A nanobody against a bacterial tyrosine phosphatase domain protein

An arginine at the end of a helix is the landmark of this site, on a bacterial protein annotated as containing a tyrosine-specific protein phosphatase domain. Just beyond it, a short loop leads into another helix, which lies beside a strand from near the N terminus. The binder is a nanobody. All structures and outcomes here come from computer prediction, and none has been tested at the bench.

Target sequence: MNYRKTNNKPDTVFEVENDRFFAGGYPYNPGAKDRCEVLAYLLDKGIDAFIDLTEEDELVHYEKFLPAGVTGAKRVQYIRFEIEDYSVCDKETMRKIIAKINGFLESGLKVYLHSRGGVGRTGLVIGCWLKSRGCTFDDAIKIMAEMFKETAASAYTTLPDNKIQIDFIKNYS

Starting nanobody: QVQLQESGGGLVQPGGSLRLSCAASGSISSVYLLGWYRQPPGKQREWVATISRSGIIAYADSVKGRFAISRDNAKNTVYLQMNDLKPEDTAVYYCNAFKVRRNSWGQGTQVTVSS

The two are predicted to dock like this:
Amino acid sequence: MNYRKTNNKPDTVFEVENDRFFAGGYPYNPGAKDRCEVLAYLLDKGIDAFIDLTEEDELVHYEKFLPAGVTGAKRVQYIRFEIEDYSVCDKETMRKIIAKINGFLESGLKVYLHSRGGVGRTGLVIGCWLKSRGCTFDDAIKIMAEMFKETAASAYTTLPDNKIQIDFIKNYS
Amino acid sequence: QVQLQESGGGLVQPGGSLRLSCAASGSISSVYLLGWYRQPPGKQREWVATISRSGIIAYADSVKGRFAISRDNAKNTVYLQMNDLKPEDTAVYYCNAFKVRRNSWGQGTQVTVSS
């Protein structure tokens, strides 16, 4: 596998809305030869806002590497909404996450929504976001399956792949 | 590809009503959501209302109770009935069709609410 830094989309990243709303896995891998490869790709695509669904102590933090907006540099926004791995959040928290996504998009910002693997918690939020826009559960599942095809993980699993998360999307209103 | 054509915009006094229409044609069988966005002067395009292919409707908070979206499946046309119009509703209104990852847009129709 010949992976190139700037012009190739990482196989852990997919688009929810072309060139506006990106989603996927954790964009920093300290164990890799190029630990910032995914992060660099996303910044090159013009991502303005990162929404991190991982817990505070789950992974090595990357947000310190984001442009801070000092001395004329563009600010890249970062916000964490902790969701326990393989789990859900309450509906109030989900509404806050969706409101933040929509606020960023409506401000003209490009968004990256992620968890660790870009499958469970990421799929949970995307499914609920689609339903908030009026999609039925069945349509949200079909849409997510199609957008997830861009990733390597789509060969092995679905977006999301956990029954509790799927049931949360089904019952979200 | 999906083609979208809006109509029904115009000048109206505050408290008045307009009905926007959007005729959809082309590959519409794969469209999941049809709806309306608007772009006020000097601002970014914002979501107004959507209707799913099964008839589920969602509205932005700013228009709930005043606007009503509907569709005529036989004509592949979506409508936005806008009542109790306010100056802040002044915008170019765009019809939108959402497919997976892609949005198709109409050319827009101007709505101006002014005394």

Numbering runs sequentially along each chain and follows no antibody scheme. The landmark is the target's Arg133, to which the nanobody's Tyr37 and Thr50 hydrogen bond, while its Leu33 lies across target Arg133, Gly134 and Cys135. The nanobody's Tyr32, Phe98 and Val100 gather around Ile143 on the next target helix, and its Arg53 and Arg101 form salt bridges with that helix's Asp139 and Glu150, respectively. Each mutant is built on the best design so far and compared with it.

1. With I56Q in CDR2 and F98Y in CDR3, computed binding goes up sharply. Ile56 only rests against the target's Gly134, whereas Gln56 hydrogen bonds to the backbone of Gly134 and Cys135 and leans on Thr136. An amide is a natural partner for a loop with exposed peptide groups. The ring at 98 trades target Ile143 for Leu130. This mutant cannot divide the credit between the swaps, and both are carried forward.

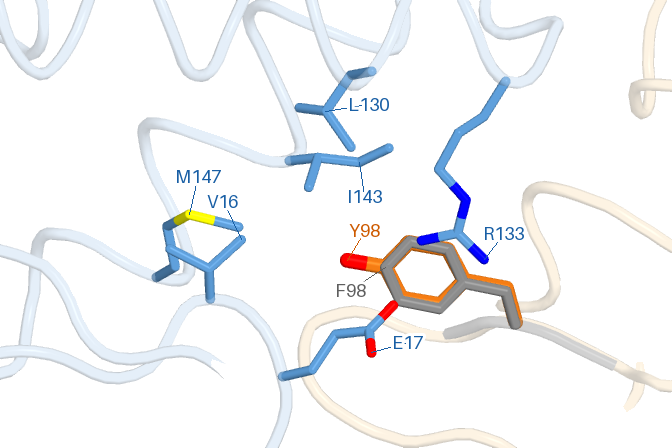
F98Y, with the old side chain in gray, the new one in orange and target residues, including Val16, Leu130 and Ile143, in blue. Each close-up shows one of several predicted models, with close polar atoms joined by dashes; some don't hold up in repeat predictions, and the text doesn't count them.

2. I57A and A58G, neighbors in CDR2, bring computed binding down. Position 57 has no lasting contact with the target either way, and position 58 loses its faint touch on Gly134. The nanobody's Trp47 now engages target Arg133 and Gly134, but Leu33 leaves Arg133 and Gln56 gives up its backbone hydrogen bonds. Trimming these side chains seems to change how the nanobody sits on the loop. The pair is dropped.

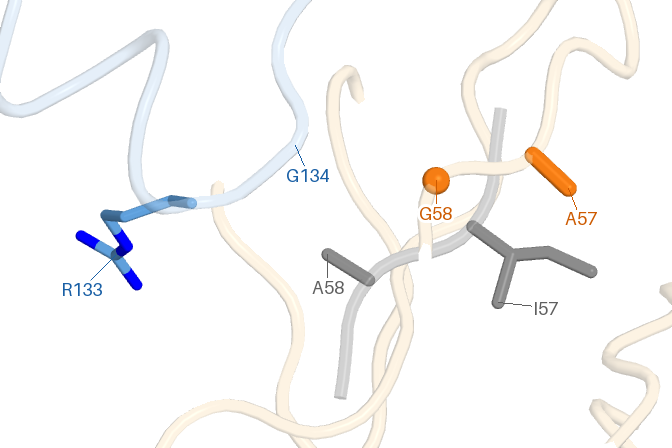
I57A and A58G, with the target's Arg133 and Gly134.

3. Y32F in CDR1 comes with V100F in CDR3, and computed binding falls steeply. Both phenylalanines keep the target neighbors of the residues they replace: Asp139 and Ile143 for position 32, Ile143 and Glu146 for position 100. Elsewhere, Tyr98 and Arg101 find new polar contacts, but Gln56 loses its hydrogen bonds to the target loop and Arg101 its bond to the Glu146 backbone. A bulky ring at 100 may nudge the nanobody out of register, though either swap could contribute. Neither is kept.

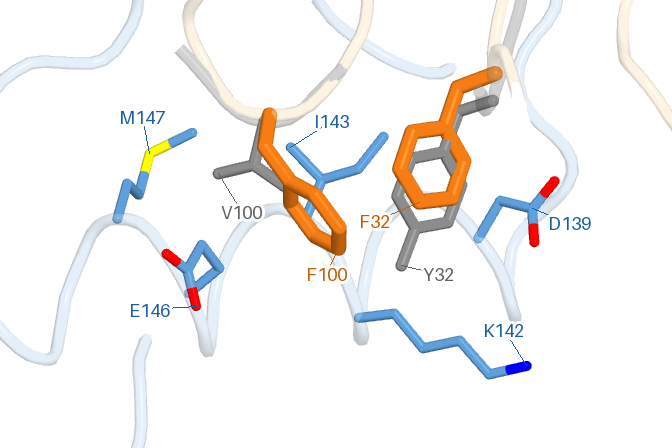
Y32F and V100F, with target residues including Asp139, Ile143 and Glu146.

4. For Y32F alone, computed binding goes down. Without the hydroxyl, the ring stays on the target's Ile143 but leaves Asp139. Tyr98 gains a hydrogen bond to the backbone of target Val16, while Gln56 loses the one to Gly134. The fall is smaller than in mutant 3, suggesting that V100F adds a cost of its own there. Tyr32 stays.

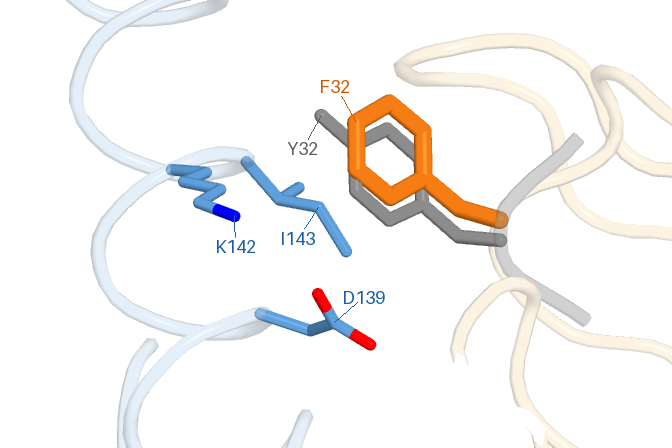
Y32F, with the target's Asp139, Lys142 and Ile143.

5. Y98F, which restores the original CDR3 residue, lowers computed binding. Phe98 keeps the target's Leu130 and adds Ile143, and Trp47 settles against Arg133, yet Gln56 loses its hydrogen bonds to the loop. Tyrosine therefore accounts for some of the gain in mutant 1 and is retained. Its hydroxyl may help set the pose, although it has no clear bonding partner in the best design so far.

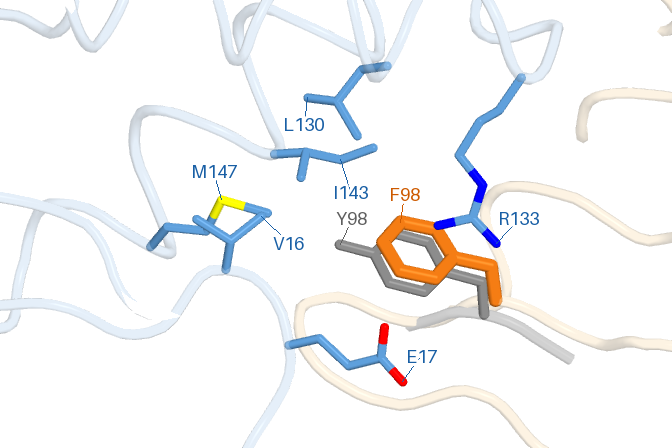
Y98F, with target residues including Val16, Leu130 and Ile143.

6. When A58G is made by itself, computed binding drops a long way. The methyl group only grazes the target's Gly134, but its removal has wide effects. Trp47 moves onto Arg133 and Leu33 shifts from there to Ile143, while both Tyr32 and Arg53 lose target Asp139, the latter giving up a salt bridge. The cost probably lies in this reseating of the nanobody. The mutant is set aside.

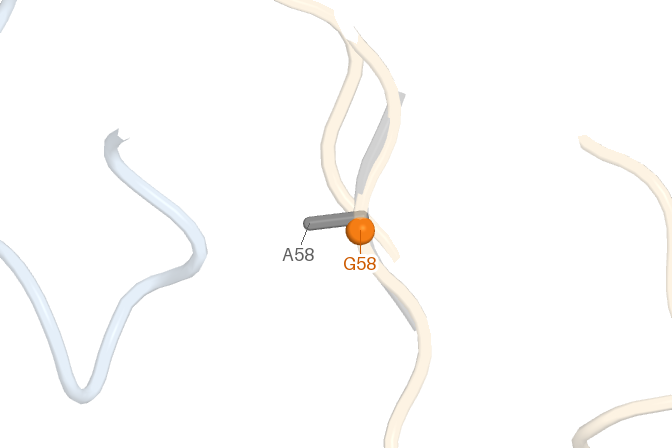
A58G, with the old binder laid onto the new pose and no target residue near enough to draw.

7. Y32A sends computed binding down. Alanine still reaches the target's Ile143 but not Asp139, and Arg53 loses its salt bridge to that aspartate. Leu33 leaves Arg133, while the framework gains hydrogen bonds, from Trp47 to the Arg133 backbone and from the Arg45 backbone to target Glu106. The missing ring apparently lets the nanobody tip toward its framework side. Tyr32 is kept.

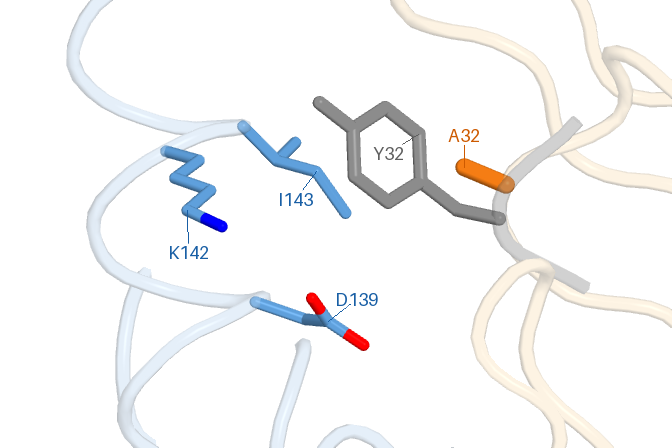
Y32A, with the target's Asp139, Lys142 and Ile143.

8. Combine A58G with K99M in CDR3, and computed binding goes up. Gly58 lightly brushes target Ser132, Arg133 and Gly134, and neither lysine nor methionine at 99 holds a contact. Trp47 lies against Arg133 and Arg53 moves away from the like charge of target Lys142. On the other hand, the nanobody's Glu46 approaches the equally negative Glu106, and Gln56 loses its loop hydrogen bonds. Comparison with mutant 6 credits K99M for the turnaround, though the contacts do not explain it; an indirect effect on CDR3 shape or charge is possible. Both swaps are carried forward. In this design Tyr98 hydrogen bonds to the target's Val16 backbone and rests on Ile143.

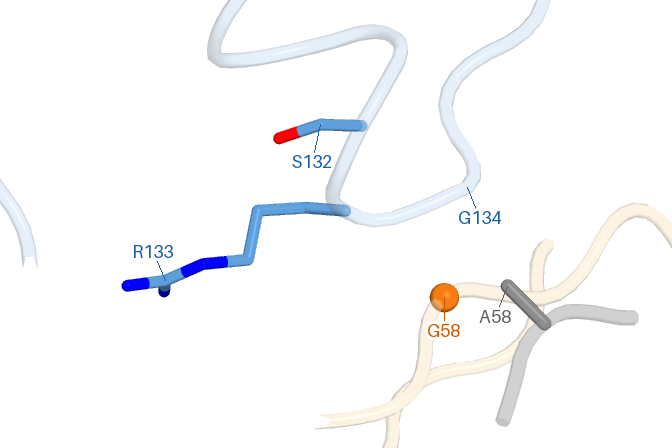
A58G, with the target's Ser132, Arg133 and Gly134.

9. Computed binding goes down heavily with Y32N and Y98S. The nanobody can no longer be placed reliably, so there are no new contacts to read. Both tyrosines lie against the target's Ile143, and small polar side chains would probably leave it poorly covered. Serine is also likely too short to reach the Val16 backbone. The swaps cannot be separated, and both are discarded.

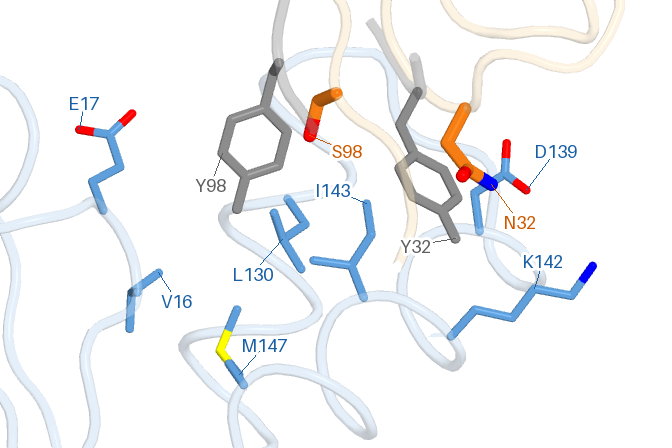
Y32N and Y98S, with target residues including Val16, Asp139 and Ile143.

10. L33F in CDR1 and Q56K in CDR2 together take computed binding far down. The binding mode becomes uncertain. Leu33 fits against target Arg133, Gly134 and Cys135, where a rigid ring may lack room, and lysine would replace the neutral amide beside Gly134 and Thr136 with a positive charge. Either could be responsible, and neither is adopted.

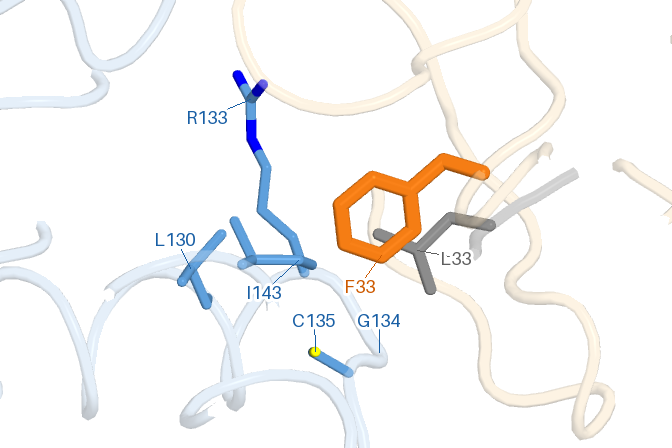
L33F, with target residues including Arg133, Gly134 and Cys135.

11. Pairing L33F with T50I in CDR2 gives a large fall in computed binding. Again no dependable pose emerges. Isoleucine lacks the hydroxyl with which Thr50 bonds to the target's Arg133 backbone. L33F is shared with mutant 10, which casts suspicion on it without isolating it. Leu33 and Thr50 remain.

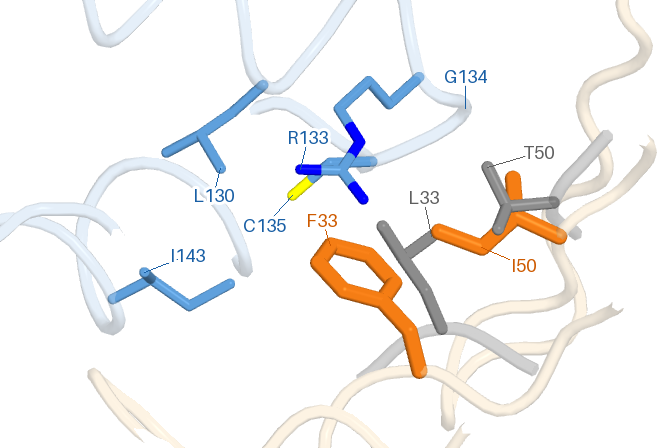
L33F and T50I, with target residues including Arg133, Gly134 and Cys135.

12. With I57A alone, computed binding rises. Isoleucine and alanine both just skim the target's Gly134, so the contacts offer no explanation. A smaller side chain may let CDR2 settle more comfortably beside Gly58. Ala57 and Gly58 also occur together in mutant 2, but with lysine at 99, so the background evidently matters. The swap is carried forward.

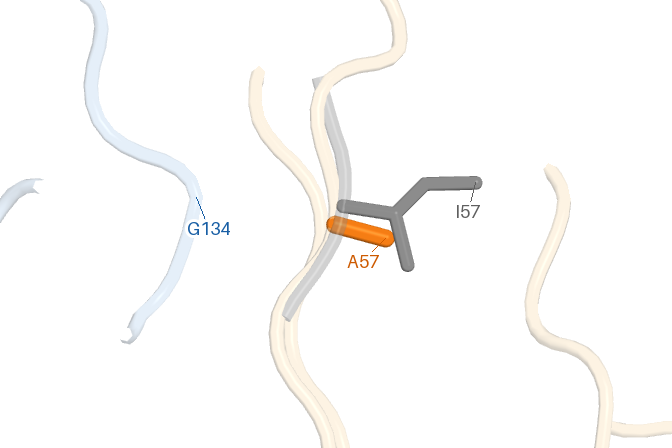
I57A, with the target's Gly134.

13. V31I and Y32F, both in CDR1, leave computed binding about level. Position 31 stays clear of the target, and Phe32 keeps both Asp139 and Ile143, although Arg101 loses its salt bridge to target Glu150. Y32F is costly in mutant 4, so either the newer background or Ile31 appears to compensate. The best design so far is unchanged.

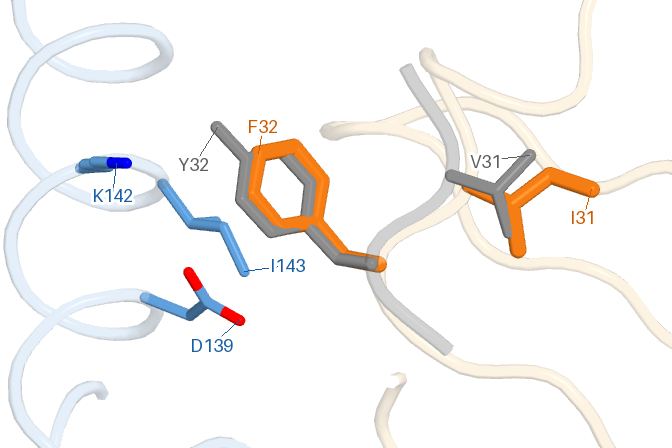
V31I and Y32F, with the target's Asp139, Lys142 and Ile143.

14. On making L33I in CDR1 and N103L in CDR3, computed binding plunges. The modelled complex is too uncertain to interpret. Isoleucine branches closer to the backbone than leucine and may fit poorly against the target's Arg133 to Cys135 stretch. Asn103 only brushes target Glu17, but leucine would put a nonpolar group beside that acid. The loss cannot be assigned to one swap, and both are dropped.

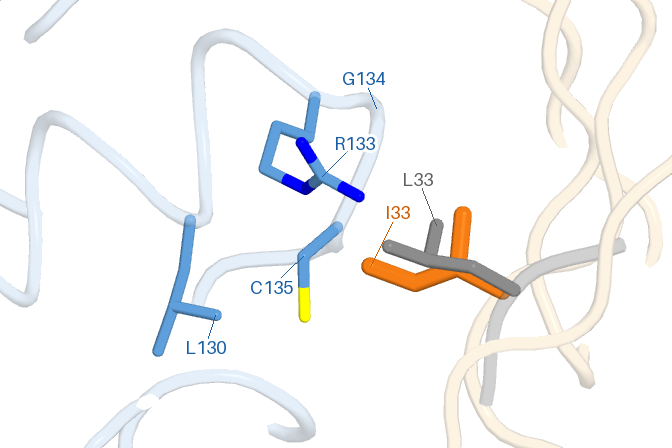
L33I, with the target's Leu130, Arg133, Gly134 and Cys135.

15. V100L in CDR3 drives computed binding down sharply. Valine nestles among target Ile143, Glu146 and Met147; leucine, though larger, loses Met147. Arg101 adjusts its hold on the helix, Arg53 comes back near Lys142, and Leu33 lifts off Arg133 and Gly134. Taken with V100F, this suggests a shallow seat where extra bulk displaces the rest of the nanobody. Val100 stays.

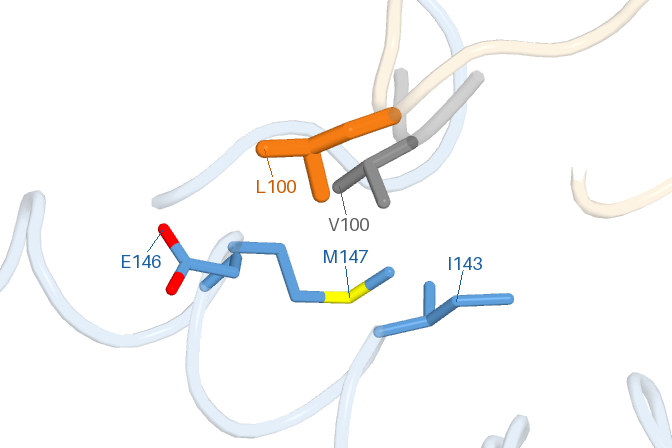
V100L, with the target's Ile143, Glu146 and Met147.

16. Y32H is the next swap, and computed binding goes down by a wide margin. Histidine keeps the target's Ile143 but loses Asp139, and the adjacent Leu33 comes away from Arg133 and Gly134. New contacts, including a salt bridge from Arg45 to target Glu106, do not compensate. Since alanine costs less, albeit in an earlier background, size alone is an unlikely explanation; a polar ring may sit badly against Ile143. The swap is rejected.

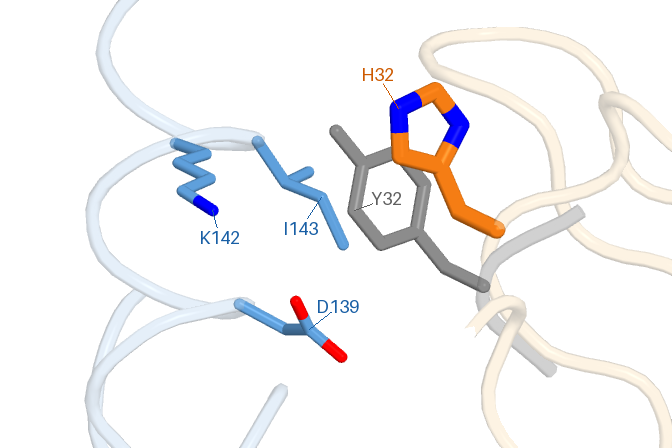
Y32H, with the target's Asp139, Lys142 and Ile143.

17. With A57I in CDR2 and R101G in CDR3, the drop in computed binding is large. Ile57 grazes target Gly134 just as alanine does. Arg101 spans the target's strand and helix, lying against Glu15, Asn18 and Met147, bonding to the Glu146 backbone and pairing with Glu150. Glycine keeps only the main-chain hydrogen bond to Asn18. Undoing mutant 12 should cost something, but the size of the fall suggests that the arginine matters too. Neither swap is kept.

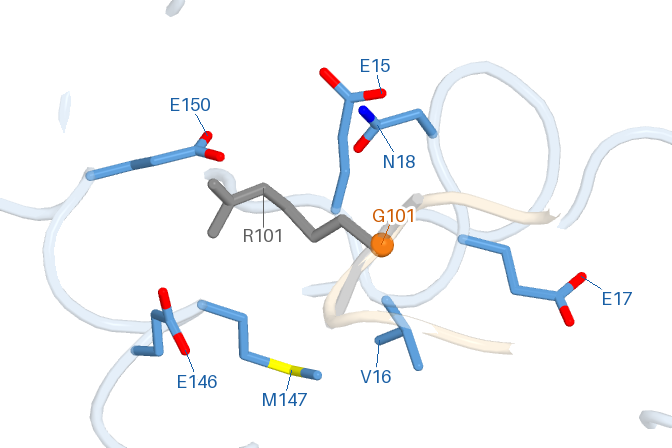
R101G, with target residues including Glu15, Asn18, Glu146, Met147 and Glu150.

18. Q56I returns that CDR2 position to its starting residue, and computed binding goes far down. Gln56 lies against target Gly134 and Thr136 and hydrogen bonds to the Cys135 backbone. Isoleucine cannot make that bond, and the nanobody no longer finds a well-defined position. This single swap shows the value of glutamine here, probably as a polar partner for the loop, and Gln56 is retained.

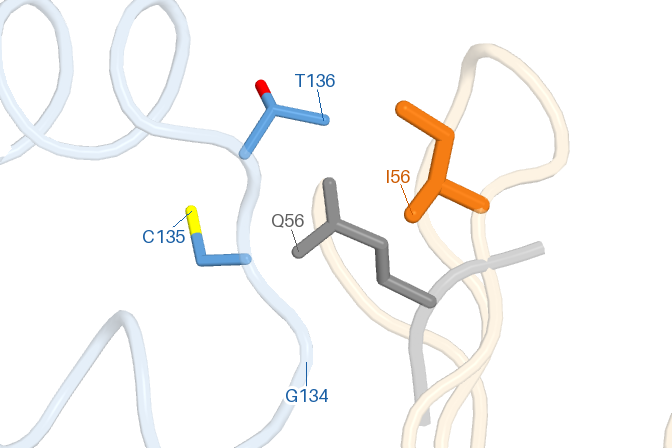
Q56I, with the target's Gly134, Cys135 and Thr136.

The best design overall is mutant 12, carrying I56Q, I57A, A58G, F98Y and K99M. Its computed binding is far above that of the starting nanobody, and its interface is predicted with confidence.

Final nanobody: QVQLQESGGGLVQPGGSLRLSCAASGSISSVYLLGWYRQPPGKQREWVATISRSGQAGYADSVKGRFAISRDNAKNTVYLQMNDLKPEDTAVYYCNAYMVRRNSWGQGTQVTVSS

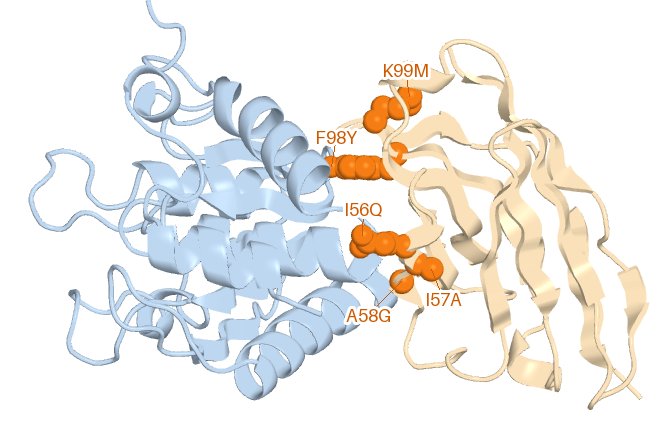
The whole final complex, with the target in pale blue, the binder in pale orange and side chains that differ from the start as orange spheres.

Around the target's Arg133 and the loop after it, the predictions favor neutral hydrogen-bonding groups beside close nonpolar packing. The nanobody's Tyr37 bonds to Arg133, and Thr50, Ser52 and Gln56 to the backbone of that stretch, while Leu33 and Trp47 supply the packing. Of the polar residues, Gln56 has the most direct support. Every mutant that replaces Leu33 fares badly, though each carries a second swap.

Along the target's Ile143 helix, the predictions favor a large aromatic ring at nanobody position 32, preferably tyrosine, a tyrosine at 98 that can also reach the Val16 backbone, and a compact valine at 100. A long, positive arginine at 101 suits the acidic surroundings of target Glu15, Glu146 and Glu150. At the margins, Ala57, Gly58 and Met99 are favored as a set, since glycine at 58 is costly while 99 is still lysine.

The changes to avoid, by these predictions, are extra bulk at 100, histidine or alanine at 32, isoleucine at 56 and, probably, loss of the side chain at 101. New framework contacts generally do not pay when they come at the expense of the hold on the target's loop and helix.